The binder covers a mostly helical face of a DUF2188 domain-containing protein from Sphingobacteriaceae, where lysines and glutamates surround hydrophobic side chains, and reaches the target's C-terminal tail. It is an antibody Fv. All structures and outcomes here come from computational prediction of the interface, not from measurement.

Target sequence: MKIYRYDDDHGKWTVNNFPFNESNLNPNVQEKAVEIANKLYEEGEPEGDLLYDKAVAKAKEWFLEMEG

Starting design: VH: QVQLVQSGAEVKKPGASVKVSCKASGYTLDDYGHSWVRQAPGQGIEWMGWIQGFFNESNYAQKVQGRVTMTTDRSTSTAYMDLRSLRSDDTAVYYCARNSPHIRDIDDHGYGMDVWGQGTTVTVSS VL: DVVMTQSPLSLPVTLGQPASISCRSSQSLVSSNGITRLNWFQQRPGQSPRRLIYKASTRDSGVPDRFSGSGSGTDFTLKISRVEAEDVGFYYCMQLTQSPKTFGGGTKVEIK

This is the structural model for those sequences.
Amino acid sequence: MKIYRYDDDHGKWTVNNFPFNESNLNPNVQEKAVEIANKLYEEGEPEGDLLYDKAVAKAKEWFLEMEG
Amino acid sequence: QVQLVQSGAEVKKPGASVKVSCKASGYTLDDYGHSWVRQAPGQGIEWMGWIQGFFNESNYAQKVQGRVTMTTDRSTSTAYMDLRSLRSDDTAVYYCARNSPHIRDIDDHGYGMDVWGQGTTVTVSS
Amino acid sequence: DVVMTQSPLSLPVTLGQPASISCRSSQSLVSSNGITRLNWFQQRPGQSPRRLIYKASTRDSGVPDRFSGSGSGTDFTLKISRVEAEDVGFYYCMQLTQSPKTFGGGTKVEIK
Repeated sequence: MKIYRYDDDHGKWTVNNFPFNESNLNPNVQEKAVEIANKLYEEGEPEGDLLYDKAVAKAKEWFLEMEG
Repeated sequence: QVQLVQSGAEVKKPGASVKVSCKASGYTLDDYGHSWVRQAPGQGIEWMGWIQGFFNESNYAQKVQGRVTMTTDRSTSTAYMDLRSLRSDDTAVYYCARNSPHIRDIDDHGYGMDVWGQGTTVTVSS
Repeated sequence: DVVMTQSPLSLPVTLGQPASISCRSSQSLVSSNGITRLNWFQQRPGQSPRRLIYKASTRDSGVPDRFSGSGSGTDFTLKISRVEAEDVGFYYCMQLTQSPKTFGGGTKVEIK
């Protein structure tokens, strides 16, 4: 299902409309994943499962760097 | 071909500021994070913080929080560390280092500090 | 802050003989994803540090196989199977599991 985008200045997705392929994600990871996906999409990466899964994976890695 | 080249040595008085540059070549600067560390004469290595230019987000060690600002300039492929209100115990060699992983490569899980600059000596004396 | 304790502080070694450097952390270095985030760096005289080992035991690209890392939890070891003249310098362990990231105090390897 295609997610409707409300505001180009804030990116294509929000946490409420992003097509997460994974359930029970930490809300902070969700927010970071949406930020990553919006920036990658804006820079030319095509939407689809590869983008969505990469955004989540990279969000998780980012929080590992911030642990403590 | 991947390298980080830092700005030259600096001599400063207490209370002044120093801004060290770190120019990346062979990769896109903002696709990686960058750490800054320092090494006082005859001492070990102290982590100061890092910046992820993809987000323009940074995390500073508490010891330097409030005195340090880290930035990146994508147009010149250069990372910067600005340390203010210098004290004599800030005398050190300052290093920048690239923080893997690569933000766009799902297979790069990296574990930080894989490429280092040559170091910048900052001397703070009265 | 996670305290990283290295021993010995100075390690004179006969050329061609093995060397072993210990690193102990004040708390576990296993991250929430189960990965141990412990690196080893080499700093040759007058040079910047170079990463040798990450994830406690994974050798970086271009690092000779005479270097190996081992250990888990809080106790880690860097081994050089046959010390060469170019191995002279300081060696540091570094933990990346907790902020601030912290280094061990260093071990000076020298040829006797």

H: and L: mark the binder's heavy and light chains, and residues without a prefix belong to the target. Numbering is sequential along each chain and follows no antibody scheme.

Trial 1 makes H:F54I, H:P101S and L:S99Y. H:F54 in CDR-H2 rests on I36, K39 and L40, H:P101 in CDR-H3 grazes K58, E61 and E65, and L:S99 in CDR-L3 makes a backbone hydrogen bond with E67. Binding drops sharply, per the model. No reliable pose emerges, so the loss cannot be traced to one change.

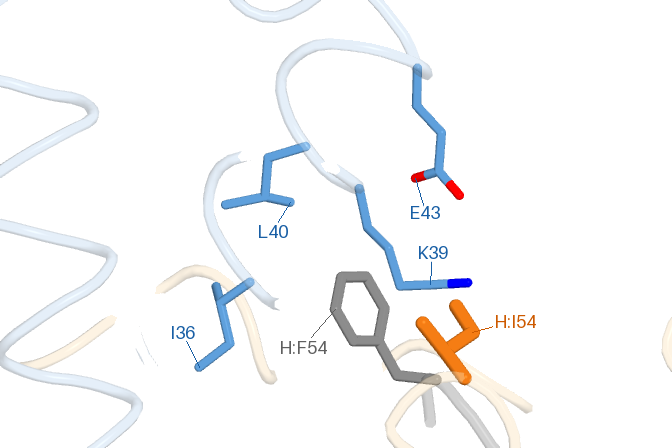
H:F54I laid onto the earlier pose near I36, K39, L40 and E43, with the old side chain gray, the new one orange and target residues blue. In every panel, a dashed line is a polar contact in that particular model; the text follows the consensus of the predictions, so the two can differ.

Trial 2 combines H:F54Y with L:S99E, at the same contacts with I36, K39, L40 and E67. The complex is predicted to form far less readily. Its geometry is uncertain, though a glutamate beside E67 could bring charge repulsion.

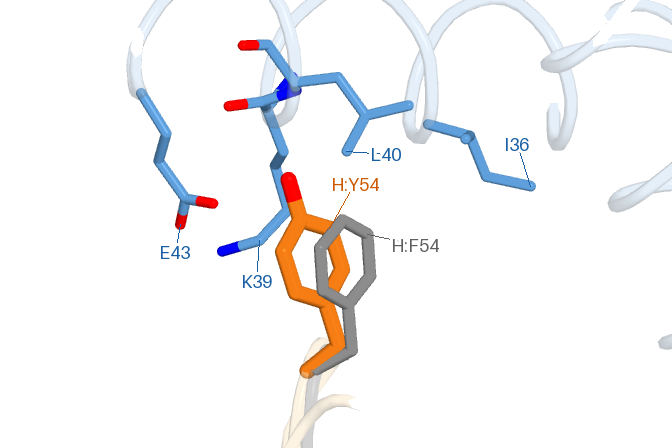
H:F54Y laid onto the earlier pose near I36, K39, L40 and E43.

Trial 3 pairs H:F54L, on the I36, K39 and L40 patch, with H:P101F, where proline only skims the target. The substitutions enhance predicted affinity, and both carry forward. H:L54 keeps only K39, but H:I103 now reaches I36, and H:F101 packs against K58, E61, W62 and E65. The ring plausibly fills underused space beside W62, although the changes are not tested separately.

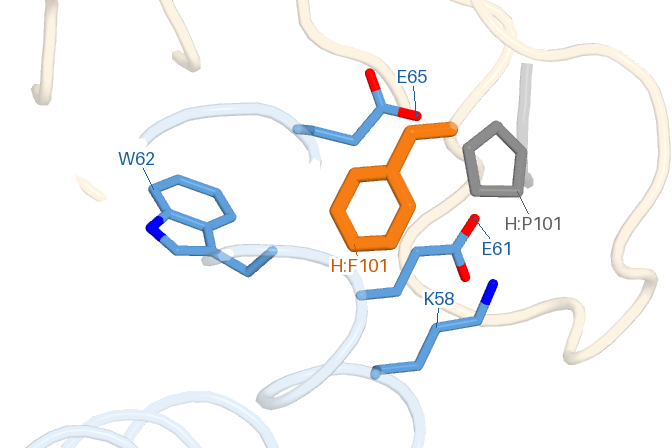
H:P101F with K58, E61, W62 and E65.

Trial 4 makes H:R104L and L:R37Q. H:R104 lies on L40 and forms salt bridges with E43 and E45, while L:R37 in CDR-L1 touches L64 and pairs with E65. The variant is expected to bind less avidly than the running best. Leucine packs on K39 and L40, and glutamine hydrogen-bonds to the L64 backbone, but the salt bridges are gone. These acidic sites probably favor positive partners.

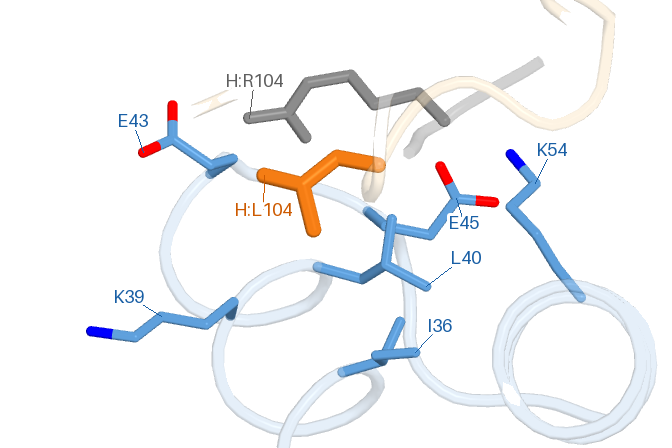
H:R104L with K39, L40, E43, E45 and K54.

Trial 5 introduces H:L54D, H:F55E and H:R104Y. H:L54 touches K39, H:F55 covers E35, I36, K39 and W62, and H:R104 pairs with E43 and E45. The model suggests that the changes greatly hinder recognition, and it cannot place the binder with confidence. Putting acids on a partly hydrophobic patch while removing the arginine is a likely cause.

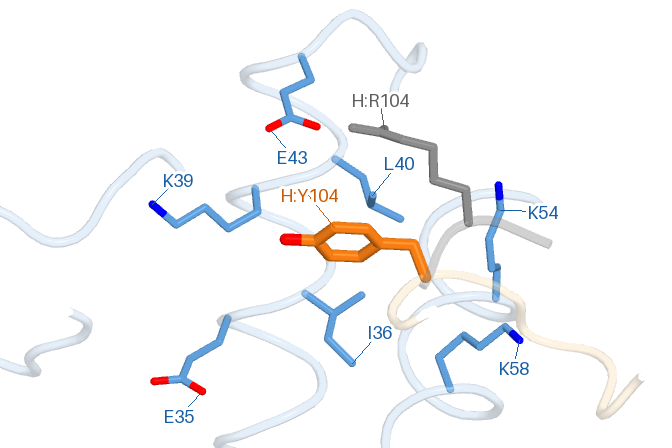
H:R104Y laid onto the earlier pose near L40, E43 and K54.

Trial 6 tries H:N56L and H:G112R, where the asparagine has no stable contact and the glycine just brushes E65. Modelled binding falls steeply. H:L56 grazes K2 and I3, and H:R112 hydrogen-bonds to the backbone of E65 and M66. These added contacts do not explain the loss; CDR-H3 may need the glycine's small size or flexibility.

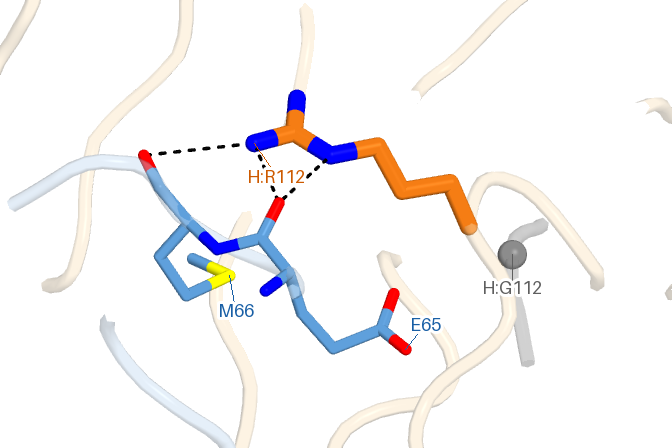
H:G112R with E65 and M66.

Trial 7 makes H:G33L, H:E57W and H:D108E. H:G33 in CDR-H1 and H:D108 have no lasting contact in the running best, while H:E57 touches W62 and pairs with K32 but sits near the like-charged E35. The complex forms more readily in the prediction, and all three changes are kept. H:L33 packs on W62 and M66, and H:E108 makes a backbone hydrogen bond to K58. H:W57 spreads over K32, E35, I36 and W62 and hydrogen-bonds to E35. Broader hydrophobic cover and relief of repulsion may outweigh the lost salt bridge.

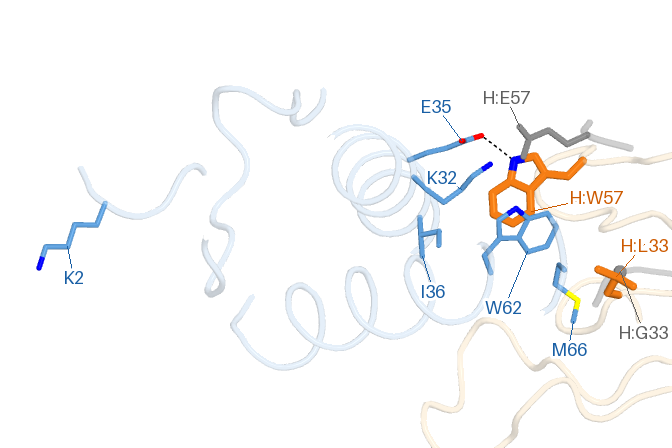
H:E57W and H:G33L with K32, E35, I36, W62 and M66.

Trial 8 combines H:F101I and H:D105F. The ring of H:F101 lies against K58, E61 and W62, and H:D105 has a backbone hydrogen bond to K58. The substitutions greatly reduce computed affinity. The pose shifts, and H:I101 packs only on E65, while H:F105 retains the K58 bond. A short, branched side chain seems a poor substitute for the flat ring.

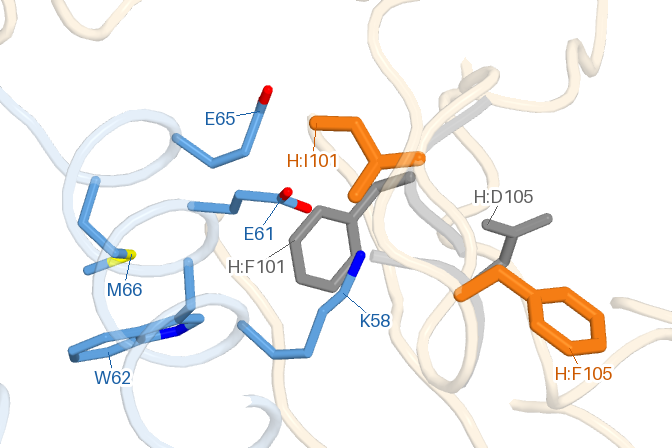
H:F101I and H:D105F with K58, E61, W62 and E65.

Trial 9 makes H:F101L and L:R37Y, replacing the ring beside W62 and the arginine paired with E65. The variant is expected to bind far less avidly than the running best. There is no dependable pose, and losing either the aromatic packing or the charge pair could contribute.

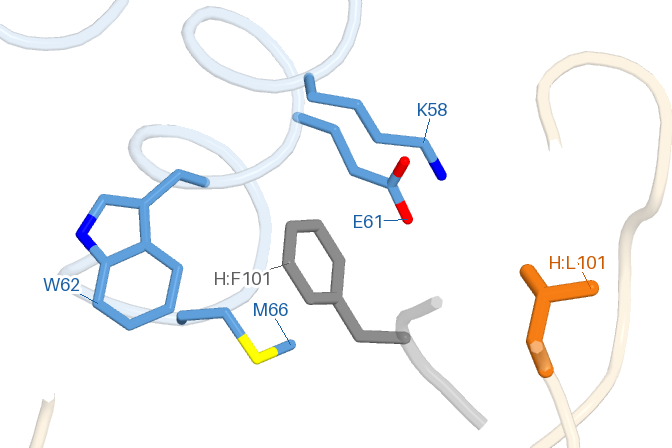
H:F101L laid onto the earlier pose near K58, E61 and W62.

Trial 10 joins H:F101L to H:D105Y and L:T97I. H:F101 and H:D105 both meet K58, and L:T97 lightly touches G68. The model suggests much poorer recognition. H:L101 holds E61 but loses K58 and W62, H:Y105 keeps the backbone bond, and L:I97 remains marginal. Leucine apparently covers too little of the site, though the other changes may also cost something.

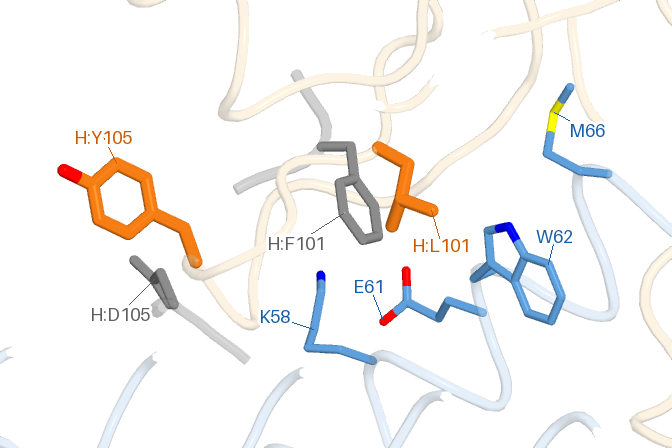
H:F101L and H:D105Y with K58, E61 and W62.

Trial 11 tries H:E108W and H:G110K, at residues making backbone hydrogen bonds to K58 and E61, respectively. Binding drops heavily, per the model. No convincing pose is found; the added bulk may disturb the CDR-H3 shape that those bonds require.

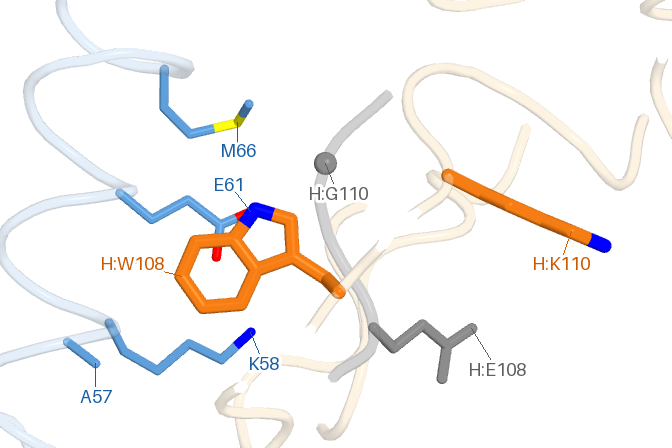
H:E108W and H:G110K laid onto the earlier pose near A57, K58 and E61.

Trial 12 makes H:H102N and H:D105N, both at residues with backbone hydrogen bonds to K58. The complex is predicted to form more readily, and the pair carries forward. Both bonds persist, H:I103 gains packing on K58, and L:Q98 packs on G68 and hydrogen-bonds to its backbone. The asparagines add no contacts themselves, so any benefit is probably indirect, perhaps through loop shape.

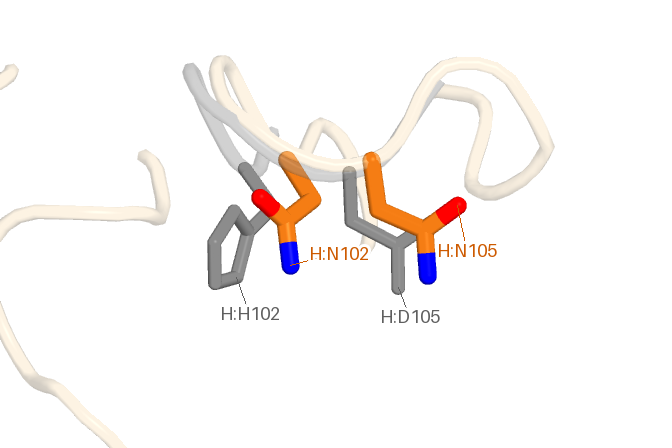
H:D105N and H:H102N, with no target residue close enough to be drawn.

Trial 13 pairs H:F101P with L:R37L. The phenylalanine covers K58, E61 and W62, and the arginine holds E65 and the L64 backbone. The substitutions strongly reduce predicted affinity, leaving the binder's placement unresolved. Proline cannot match the ring's reach and leucine cannot make the arginine's polar bonds, so both may matter.

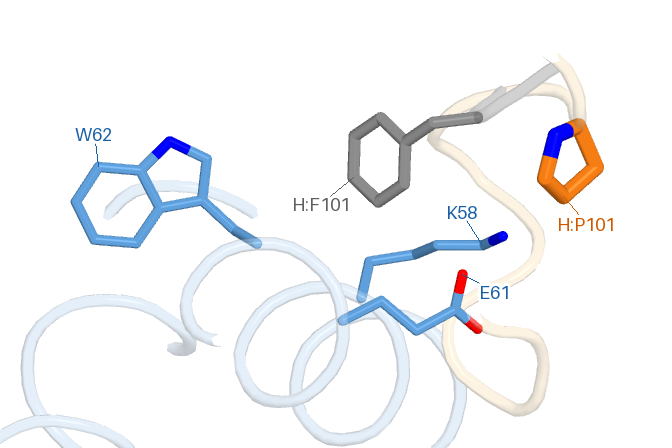
H:F101P laid onto the earlier pose near K58, E61 and W62.

Trial 14 introduces H:F101S and H:G110P, at the ring beside W62 and a glycine now only grazing E61 and E65. The variant is expected to bind much less avidly than the running best. No pose is well supported. Serine probably leaves a gap, and proline may force the loop out of shape.

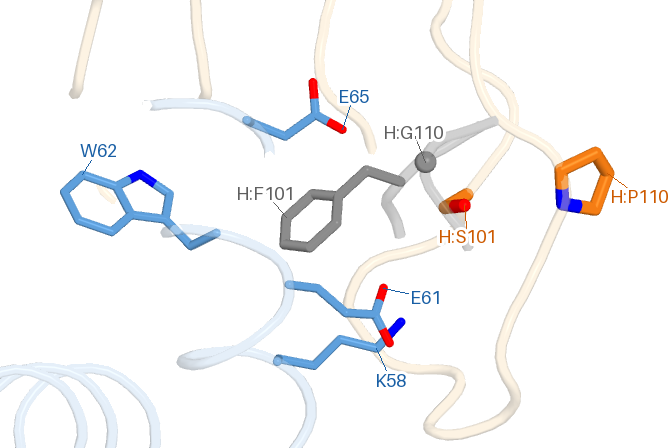
H:F101S and H:G110P laid onto the earlier pose near K58, E61, W62 and E65.

Trial 15 makes H:F55W and L:L96F. H:F55 packs on E35, I36 and K39, while L:L96 hardly reaches L64. The model suggests that the pair severely hinders recognition. H:W55 trades E35 for W62, and neighboring H:W57 loses its I36 packing and E35 hydrogen bond, so the tryptophans may crowd each other. L:F96 stays peripheral, but L:Q98 loses its hydrogen bond to G68.

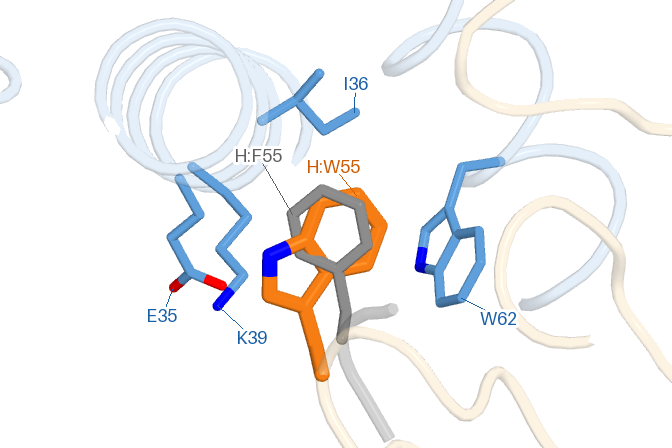
H:F55W with E35, I36, K39 and W62.

Trial 16 tries H:N59Y and H:N102T, where H:N59 rests on M66 and H:N102 has a backbone bond to K58. Modelled binding declines sharply. H:Y59 finds no consistent contact, and although H:T102 keeps its bond, H:I103 comes off K58. Either loss of packing might contribute.

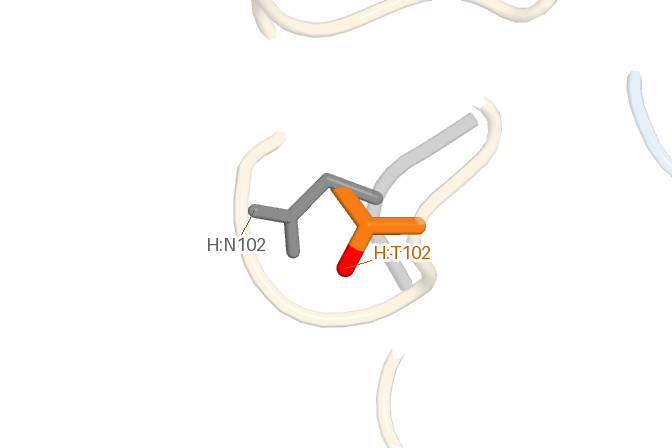
H:N102T, with no target residue near enough to be drawn.

The best design overall is that of trial 12, carrying H:G33L, H:F54L, H:E57W, H:P101F, H:H102N, H:D105N and H:D108E with an unchanged light chain. Its interface is confidently modelled, and it is predicted to bind far better than the start.

Final design: VH: QVQLVQSGAEVKKPGASVKVSCKASGYTLDDYLHSWVRQAPGQGIEWMGWIQGLFNWSNYAQKVQGRVTMTTDRSTSTAYMDLRSLRSDDTAVYYCARNSFNIRNIDEHGYGMDVWGQGTTVTVSS VL: DVVMTQSPLSLPVTLGQPASISCRSSQSLVSSNGITRLNWFQQRPGQSPRRLIYKASTRDSGVPDRFSGSGSGTDFTLKISRVEAEDVGFYYCMQLTQSPKTFGGGTKVEIK

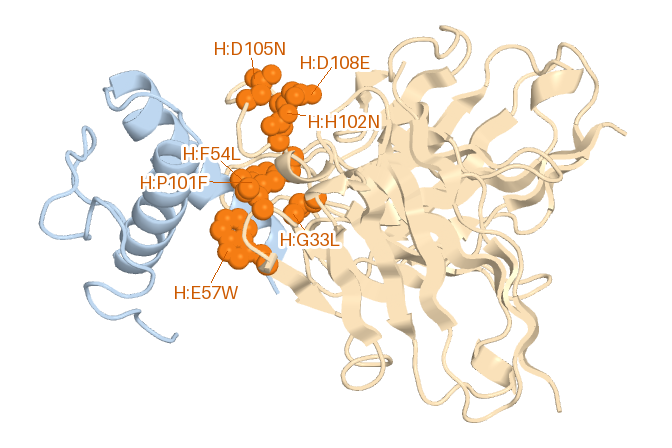
The whole final complex, with the target pale blue, the binder pale orange and side chains that differ from the start as orange spheres.

The predictions favor hydrophobic cover around I36, W62 and M66: phenylalanine at H:101 and H:55, tryptophan at H:57 and H:50, and leucine at H:33 and H:54. They also favor arginines facing the target's acids, with H:R104 at E43 and E45 and L:R37 at E65. K58 is held through CDR-H3 backbone hydrogen bonds, in a loop that fares best with asparagine at H:102 and H:105 and glutamate at H:108.

The predictions argue against shrinking H:F101, removing those arginines, enlarging H:F55 beside H:W57, putting acids at H:54 and H:55, or replacing H:G110 and H:G112. Every trial combines changes, so these preferences for single positions remain inferences.